# Minibinder design review: antibiotic biosynthesis monooxygenase

The starting design is a 76-residue helical minibinder, set against an antibiotic biosynthesis monooxygenase from Uruburuella suis. Every structure here, and every gain, loss or tie, is a computational estimate rather than a measurement.

Target sequence: MIIVAGSVEFNTADYQALKADILSLEAATRQENGCLYYSFALAAQDADTTQITLLEKWQSQAALDAHLKQASLKAFAEKGLQKARNVQIKMYDVTGEREVVIG

Starting design: GERVRRLVRRIFRDRDFRDAKDLLRRLEREGIDPEDADDVFDGAFEFVEESDEDDDSSYLFILALQLAARLRRRAR

A model of the two together, with the target as the first chain:
Amino acid sequence: MIIVAGSVEFNTADYQALKADILSLEAATRQENGCLYYSFALAAQDADTTQITLLEKWQSQAALDAHLKQASLKAFAEKGLQKARNVQIKMYDVTGEREVVIG
Amino acid sequence: GERVRRLVRRIFRDRDFRDAKDLLRRLEREGIDPEDADDVFDGAFEFVEESDEDDDSSYLFILALQLAARLRRRAR
């Protein structure tokens, strides 16, 4: 199981221009085989700067690699890359997970 | 252009780098300017699309994103 997590920073105007593309990418990606979780969520924003937290969970490395070859991701990455000011992303190899017990 | 894309594909093939900062220094020595950022990303992505190694594809794609973002920051 693979976790991909990190942050991306945009000018706020640039983020507003990409917002619909982000929603479309999320919707399409959640339908891919092996996608267990996929979110590019607004973390913080002021008039000039927007911070996005990304979190992805994939069944396998093979599923993540197949995702990275999708034309829709390539198109989004090219468009978003022109506007991103900071990209910090890591992959985590996960051997297990546990439910949090409340109460 | 094509020269930049070929250079980047070669650098990724040889894996002669540690991280985006190291790659950036190497590109600067080869005369790559911040205006070349789109070609740098395209070259890296072309190599990733052609690669059959699962772990390297994801790593190289993310590295390409970080590299291009760093190049664009220097132009601004």

The binder docks through helices 3 and 4 and the loop between them. On helix 3, Phe41 rests on target Ala77, while Phe45 and Glu49 meet target Lys74. On helix 4, Phe61, Ile62, Leu65 and Ala69 cover a hydrophobic patch that includes target Leu68, Leu81, Val87, Ile89 and Met91. Binder Ser51, Ser58, Gln66 and Arg73 add hydrogen bonds.

All mutations are in the binder. Each variant is built on and compared with the template, meaning the best design so far.

## 1. F45R, S51N, S57A, Q66M

Against the target, this variant is predicted to perform worse than the template. It has no reliable pose, so its contacts are unknown. In the template, Phe45 lies against target Lys74, Ser51 makes a backbone hydrogen bond with target Lys69, and Ser57 is peripheral. Gln66 hydrogen-bonds to the backbone of target Ile89, which a methionine side chain cannot replicate. That is one possible cause among four.

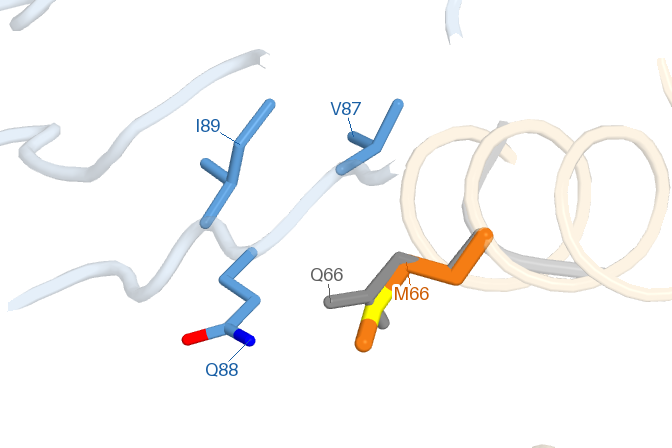
Q66M near target Val87, Gln88 and Ile89, with the variant laid onto the earlier pose, the old side chain gray, the new one orange and target residues blue. In every panel, a dashed line is a polar contact in that particular model; the text goes by what most predictions agree on, which may be fewer bonds.

## 2. F45R, R73Q

For F45R with R73Q, the computed effect on binding is neutral. Arg45 only grazes target Ala77 and Glu78, giving up the phenylalanine's packing on target Lys74. Gln73 loses the arginine's hydrogen bond to target Asn86. Neither original contact appears essential, and the template stays.

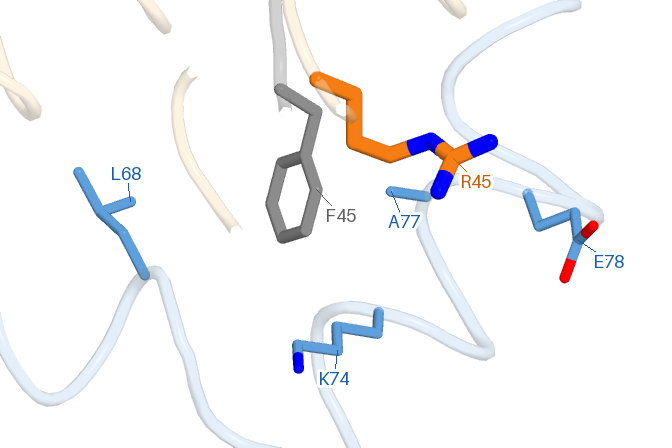
F45R with target Leu68, Lys74, Ala77 and Glu78.

## 3. V48L, E49Q

The bottom line on this pair is improved predicted binding. On helix 3, Leu48 brushes target Lys69 much as valine did. Position 49 exchanges a salt bridge with target Lys74 for a hydrogen bond to the backbone of target Leu68. A neutral amide may suit this spot because it can donate to a backbone carbonyl, though its share of the gain is unknown. Both mutations enter the template.

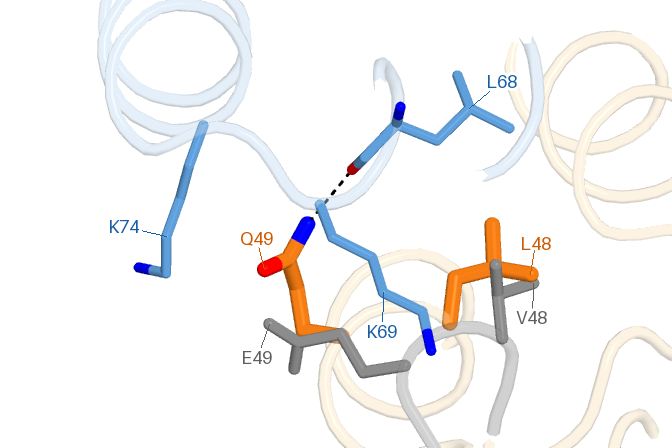
E49Q and V48L with target Leu68, Lys69 and Lys74.

## 4. Q49R, S51G, S58T, A69F

What these mutations do is sharply reduce predicted binding, leaving no dependable pose. They disturb the hydrogen-bonding residues Gln49 and Ser51 along with two small residues on helix 4. Ser58 bonds to target Gln61 and Asp65 while nestling against target Leu64 and Met91, and Ala69 sits on target Arg85 and Val87. Larger side chains may not fit in either place.

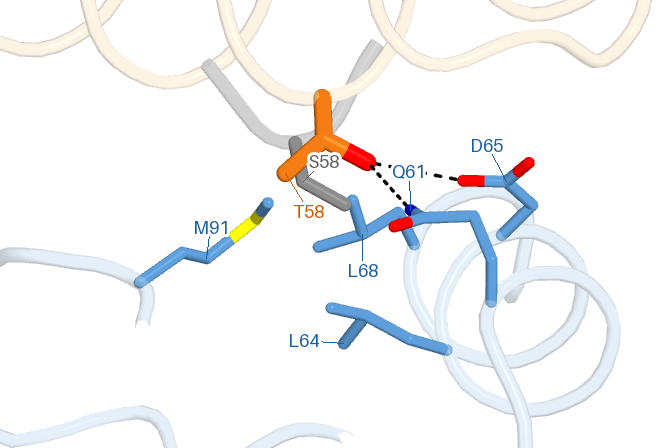
S58T with target Gln61, Leu64, Asp65, Leu68 and Met91.

## 5. Q66I

The Q66I variant is expected to bind far more weakly than the template, and no trustworthy pose emerges. Gln66 on helix 4 both packs against target Val87 and hydrogen-bonds to its backbone. Isoleucine has no polar tip and branches close to the helix. This single mutation suggests that the target strand needs a slender hydrogen-bonding partner, even beside hydrophobic residues.

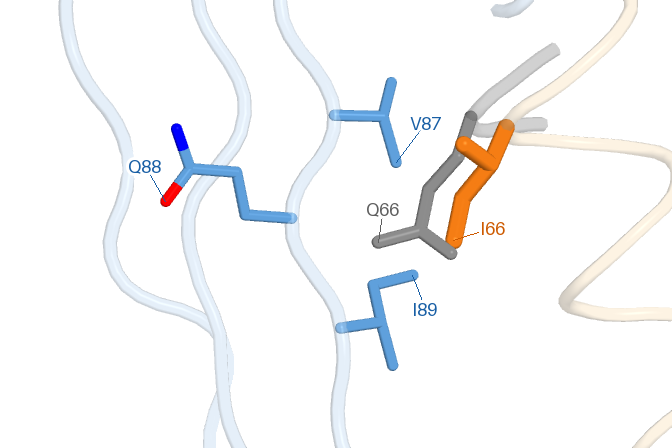
Q66I with target Val87, Gln88 and Ile89.

## 6. Q49L, L65E

Q49L and L65E in the binder are expected to lower affinity greatly. The complex cannot be placed with confidence. Leucine at 49 removes the amide that bonded to the backbone of target Leu68, while glutamate at 65 puts a charge where leucine touched target Leu81. Either mismatch in polarity could be responsible.

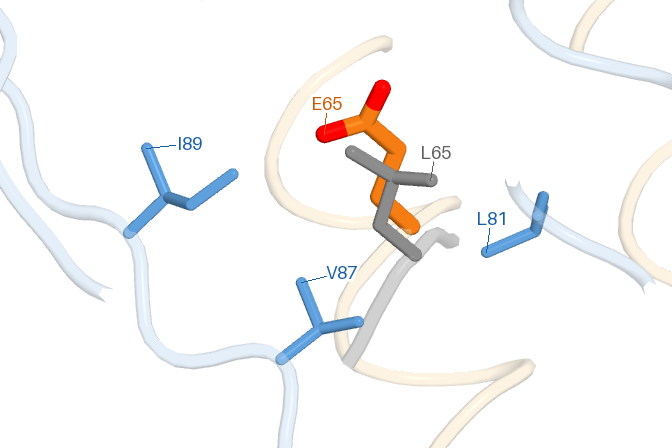
L65E with target Leu81, Val87 and Ile89.

## 7. F45W

Against the target, the F45W form performs better than the template in the prediction. Phe45 lay on target Lys74 and Ala77; the tryptophan keeps Lys74, and the pose shifts. Binder Phe41 leaves target Gln82 for Lys74, Glu78 and Leu81, while binder Gln49 loses its bond to target Leu68. The broader ring may cover the lysine's hydrocarbon stem better and reseat helix 3. Trp45 is carried forward.

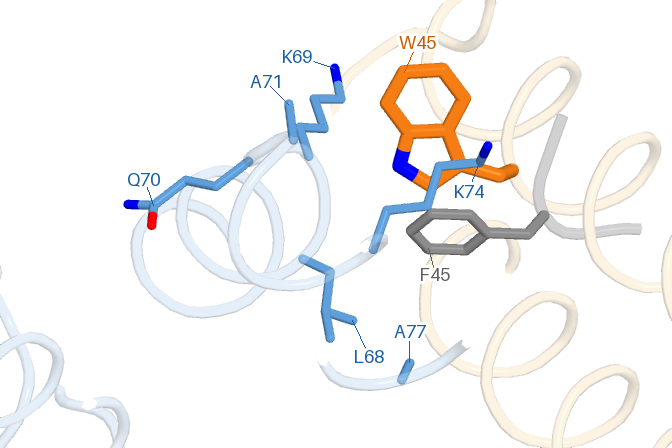
F45W with target Leu68, Lys69, Gln70, Ala71, Lys74 and Ala77.

## 8. E53P, D55S, Y59E, L67A

The computed verdict on this set is favorable. In the loop, Pro53 packs against target Asp65 and Lys69, where glutamate made only glancing contact. On helix 4, Ser55 remains marginal, Glu59 meets target Met91 more fully than tyrosine did, and Ala67 stays off the interface.

The pose moves, bringing binder Trp45 onto target Leu73 and breaking a salt bridge from binder Asp42 to target Lys74. Removing acids near target Asp65 may help, as may a stiffer loop. All four mutations join the template.

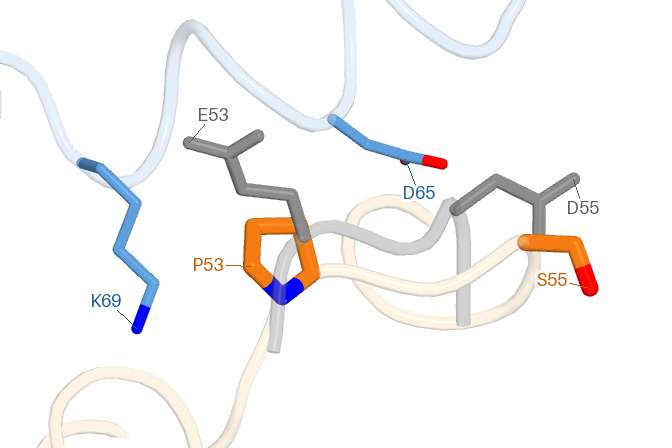
E53P and D55S with target Asp65 and Lys69, the old binder laid onto the new pose.

## 9. G43A

G43A comes down to poorer predicted binding. Neither residue at this helix 3 position keeps contact with the target. Elsewhere, binder Leu48 swaps a backbone hydrogen bond with target Lys69 for packing on Leu68 and Lys69, and binder Asp38 leaves target Gln82. These changes do not clearly explain the loss. Gly43 stays.

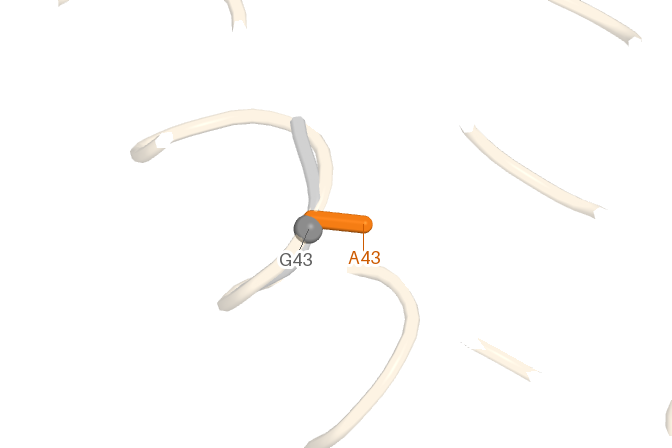
G43A, with no target residue close enough to draw.

## 10. E30R, D38E, A68V, R76Q

Together, these mutations boost predicted binding. Val68 on helix 4 reaches target Leu81, which alanine did not, plausibly extending the hydrophobic interface. Position 38 gives up packing on target Gln82 and a salt bridge with Lys83, ending up near the like-charged target Glu78. Positions 30 and 76 remain away from the target.

In the shifted pose, binder Asp42 regains its salt bridge with target Lys74. The set is adopted, though not every member need be helpful.

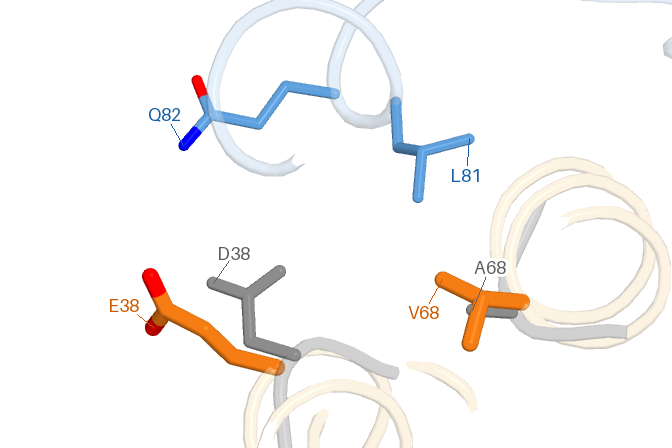
D38E and A68V with target Leu81 and Gln82, the old binder laid onto the new pose.

## 11. S57P, E59F, F61L, R72E

This variant will presumably bind much more weakly than the template, and its modelled pose is unreliable. Proline at the peripheral position 57 could distort helix 4. The other mutations alter existing contacts: Glu59 with target Met91, Phe61 with target Leu68, and Arg72 with target Gln82, the last by reversing a charge. Their effects cannot be separated.

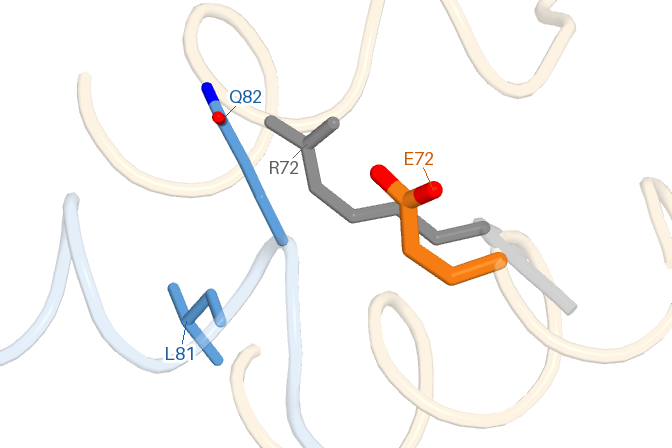
R72E with target Leu81 and Gln82.

## 12. I62L, L63S

I62L and L63S are expected to leave affinity intact. Leu62 covers target Leu68, Ile89 and Met91 just as isoleucine did, and position 63 makes no lasting contact. Binder Leu65 picks up target Leu81. The patch appears to accept either isomer at 62, and the template is unchanged.

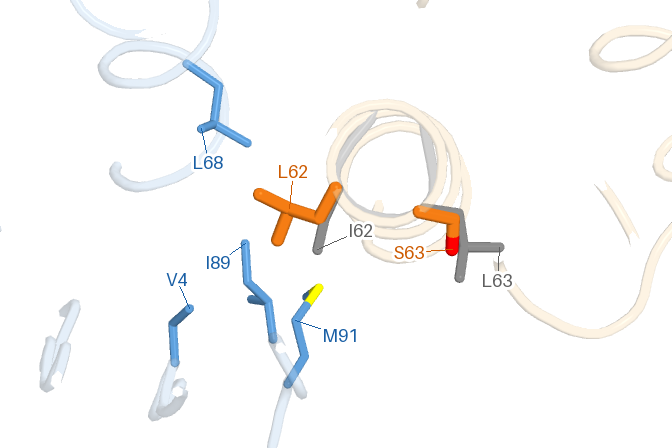
I62L and L63S with target Val4, Leu68, Ile89 and Met91.

## 13. F41L, I62L, R74L

This form is predicted to outperform the template. Phe41 spanned target Lys74, Ala77, Glu78 and Leu81, whereas Leu41 touches only Glu78. Leu62 keeps target Leu68 and Ile89 but releases Met91, and binder position 74 stays clear of the target.

Meanwhile, binder Leu65 gains target Leu81, and binder Arg73 bonds to the backbone of target Gln82. Since I62L was neutral alongside L63S, the gain may owe more to the other two mutations, perhaps by letting helix 4 settle. All three are kept.

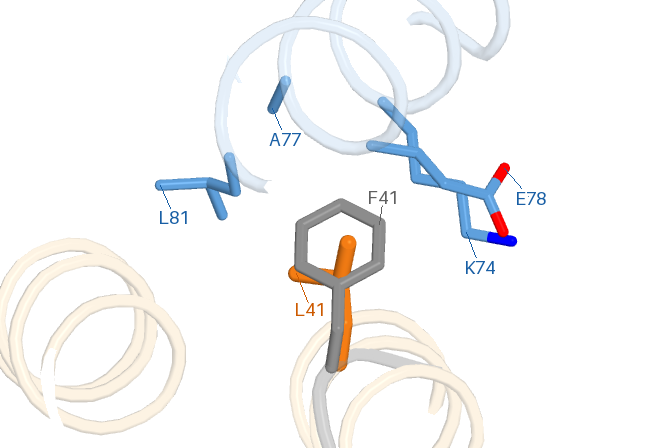
F41L with target Lys74, Ala77, Glu78 and Leu81.

## 14. E38D, P53M, L62A, Q66M

The modelled effect of this combination is strongly unfavorable. Met53 loses the proline's contact with target Asp65, and Ala62 retains target Ile89 but no longer reaches Leu68. Met66 still lies along target Val87, Gln88 and Ile89, without the glutamine's backbone hydrogen bond, which again suggests that packing alone is insufficient there. As the pose shifts, Asp38 moves from target Glu78 to Gln82, and binder Asp42 loses its salt bridge.

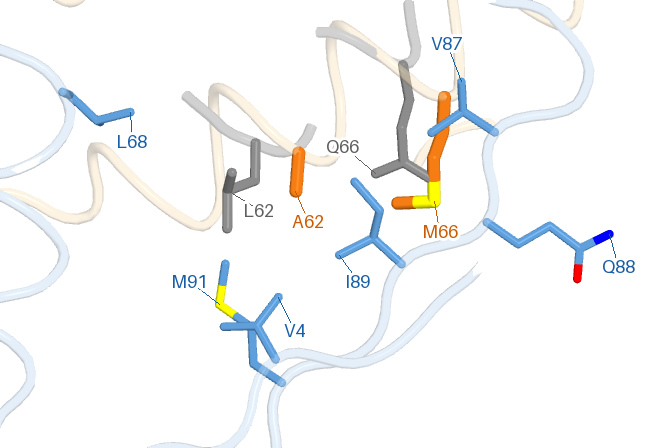
Q66M and L62A with target Val4, Leu68, Val87, Gln88, Ile89 and Met91.

## 15. S51G, P53F, L62F, R73V

The net result here is far poorer predicted binding. Phe62 actually touches more than leucine did, adding target Val4, Leu64 and Met91. However, Gly51 loses the backbone hydrogen bond with target Lys69, Phe53 leaves target Asp65, and Val73 forfeits the arginine's bonds to the backbone of target Gln82 and Ala84. Extra hydrophobic contact may fail to repay those losses, or the ring may itself crowd the site.

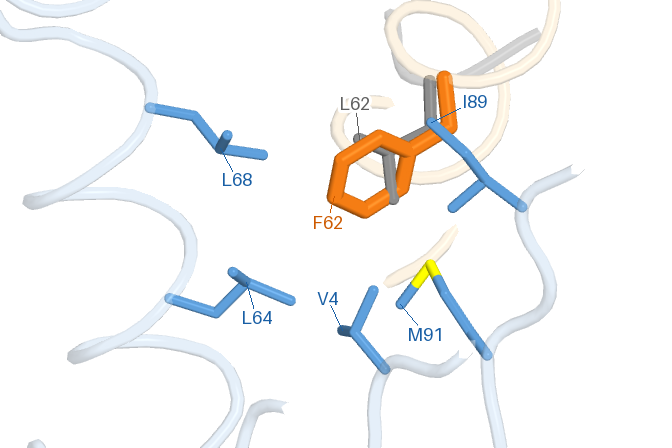
L62F with target Val4, Leu64, Leu68, Ile89 and Met91.

## 16. D33R

D33R essentially leaves predicted binding as it was. This loop position has no sustained contact with the target as either aspartate or arginine, which probably explains why reversing its charge matters so little. The template keeps Asp33.

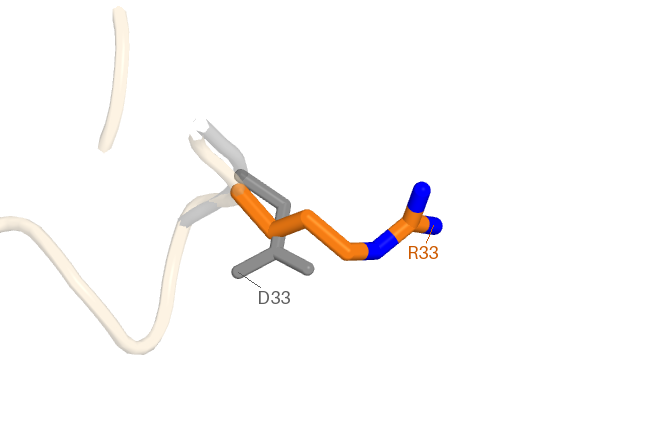
D33R, with no target residue near enough to show.

## 17. E28R, I32V, L60F

This variant should bind on a par with the template, according to the prediction. The mutations fall in helix 2, the following loop and helix 4, and none engages the target before or after. They are not carried forward.

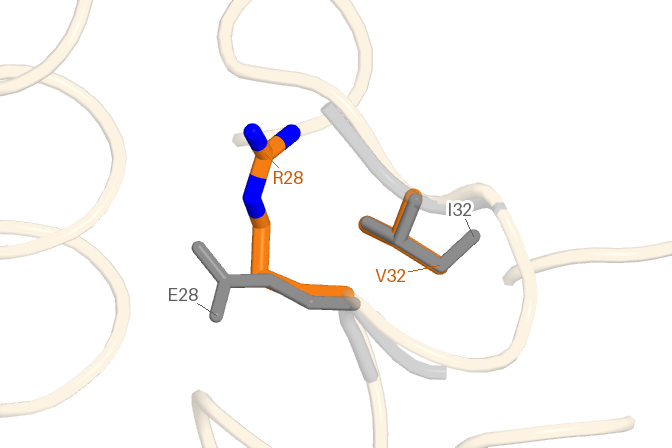
E28R and I32V, with no target residue in drawing range.

## 18. S58L, A69S

S58L with A69S is expected to lower affinity severely, and no credible pose is found. Leucine replaces the hydroxyl that bonded to target Gln61 with nonpolar bulk, while serine brings a hydroxyl to where alanine rested on target Val87. Variant 4 also changed both positions and fared similarly, so at least one probably has little tolerance.

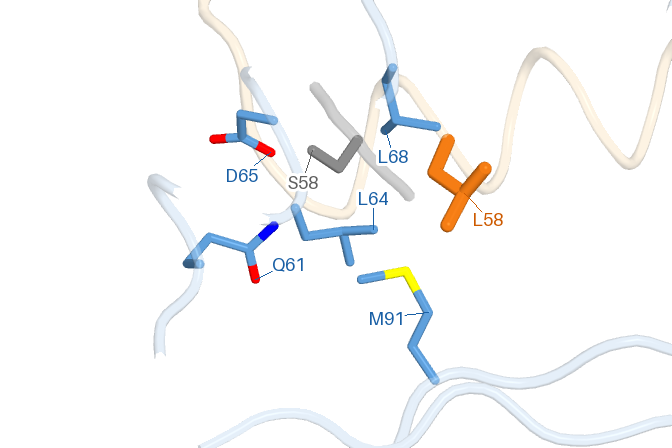
S58L with target Gln61, Leu64, Asp65, Leu68 and Met91.

## 19. L41F, W45Y, F47I, L48V

In the prediction, this form performs far worse than the template. Phe41 adds target Ala77 and Leu81 to its contact with Glu78. Tyr45 keeps target Lys74, leaves Ala71 and hydrogen-bonds to the backbone of Lys69 and Gln70. Ile47 stays off the interface, and Val48 loses the leucine's packing on target Leu68 and Lys69.

Binder Pro53 and Leu62 also come away from target Asp65 and Leu68, respectively. Looser packing in this region may outweigh the new bonds.

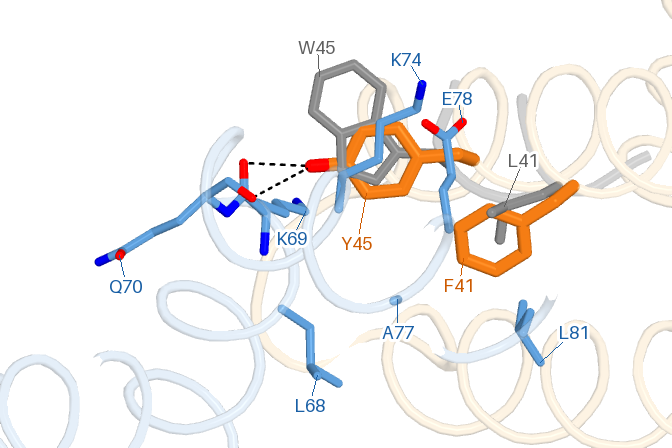
W45Y and L41F with target Leu68, Lys69, Gln70, Lys74, Ala77, Glu78 and Leu81.

## The resulting design

The best design overall is variant 13, which accumulates the mutations of variants 3, 7, 8, 10 and 13. It is predicted to bind far better than the start, with a confidently modelled interface.

Final sequence: GERVRRLVRRIFRDRDFRDAKDLLRRLERRGIDPEDAEDVLDGAWEFLQESDPDSDSSELFLLALQAVARLRRLAQ

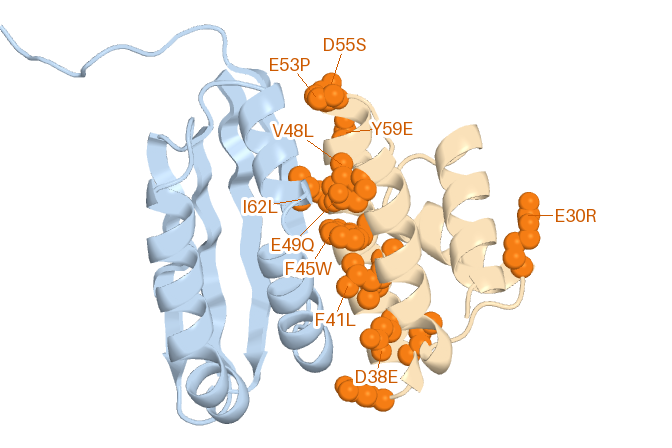
The whole final complex, with the target pale blue, the binder pale orange and side chains that differ from the start as orange spheres.

## What this target wants

The predictions favor a hydrophobic helix 4 face with polar anchors. Binder Phe61 and Leu62 cover target Leu68, with Leu62 also reaching Ile89; isoleucine serves similarly there. Binder Leu65 and Val68 cover target Leu81, and the small Ala69 rests on target Val87. The best-supported anchor is binder Gln66, whose amide can bond to the target's strand backbone. Binder Ser58 bonds to target Gln61, and binder Arg73 to the backbone of target Gln82 and Ala84.

On helix 3, they favor tryptophan at 45 against target Ala71 and Lys74, the one gain traced to a single mutation. With less certainty, they favor leucine at 41 and 48, glutamine at 49, and Ser51 and Pro53 in the loop, the last four along target Asp65, Leu68 and Lys69. Binder Asp42 pairs with target Lys74.

The predictions argue against a hydrophobic replacement for Gln66 and against alanine at 43. Bulk at 58 or 69, charge at 65, proline at 57, and alanine or phenylalanine at 62 also look risky, although each appears only in combination. Added contact or an individual salt bridge is a poor guide here, so each change is best judged by how the whole binder sits.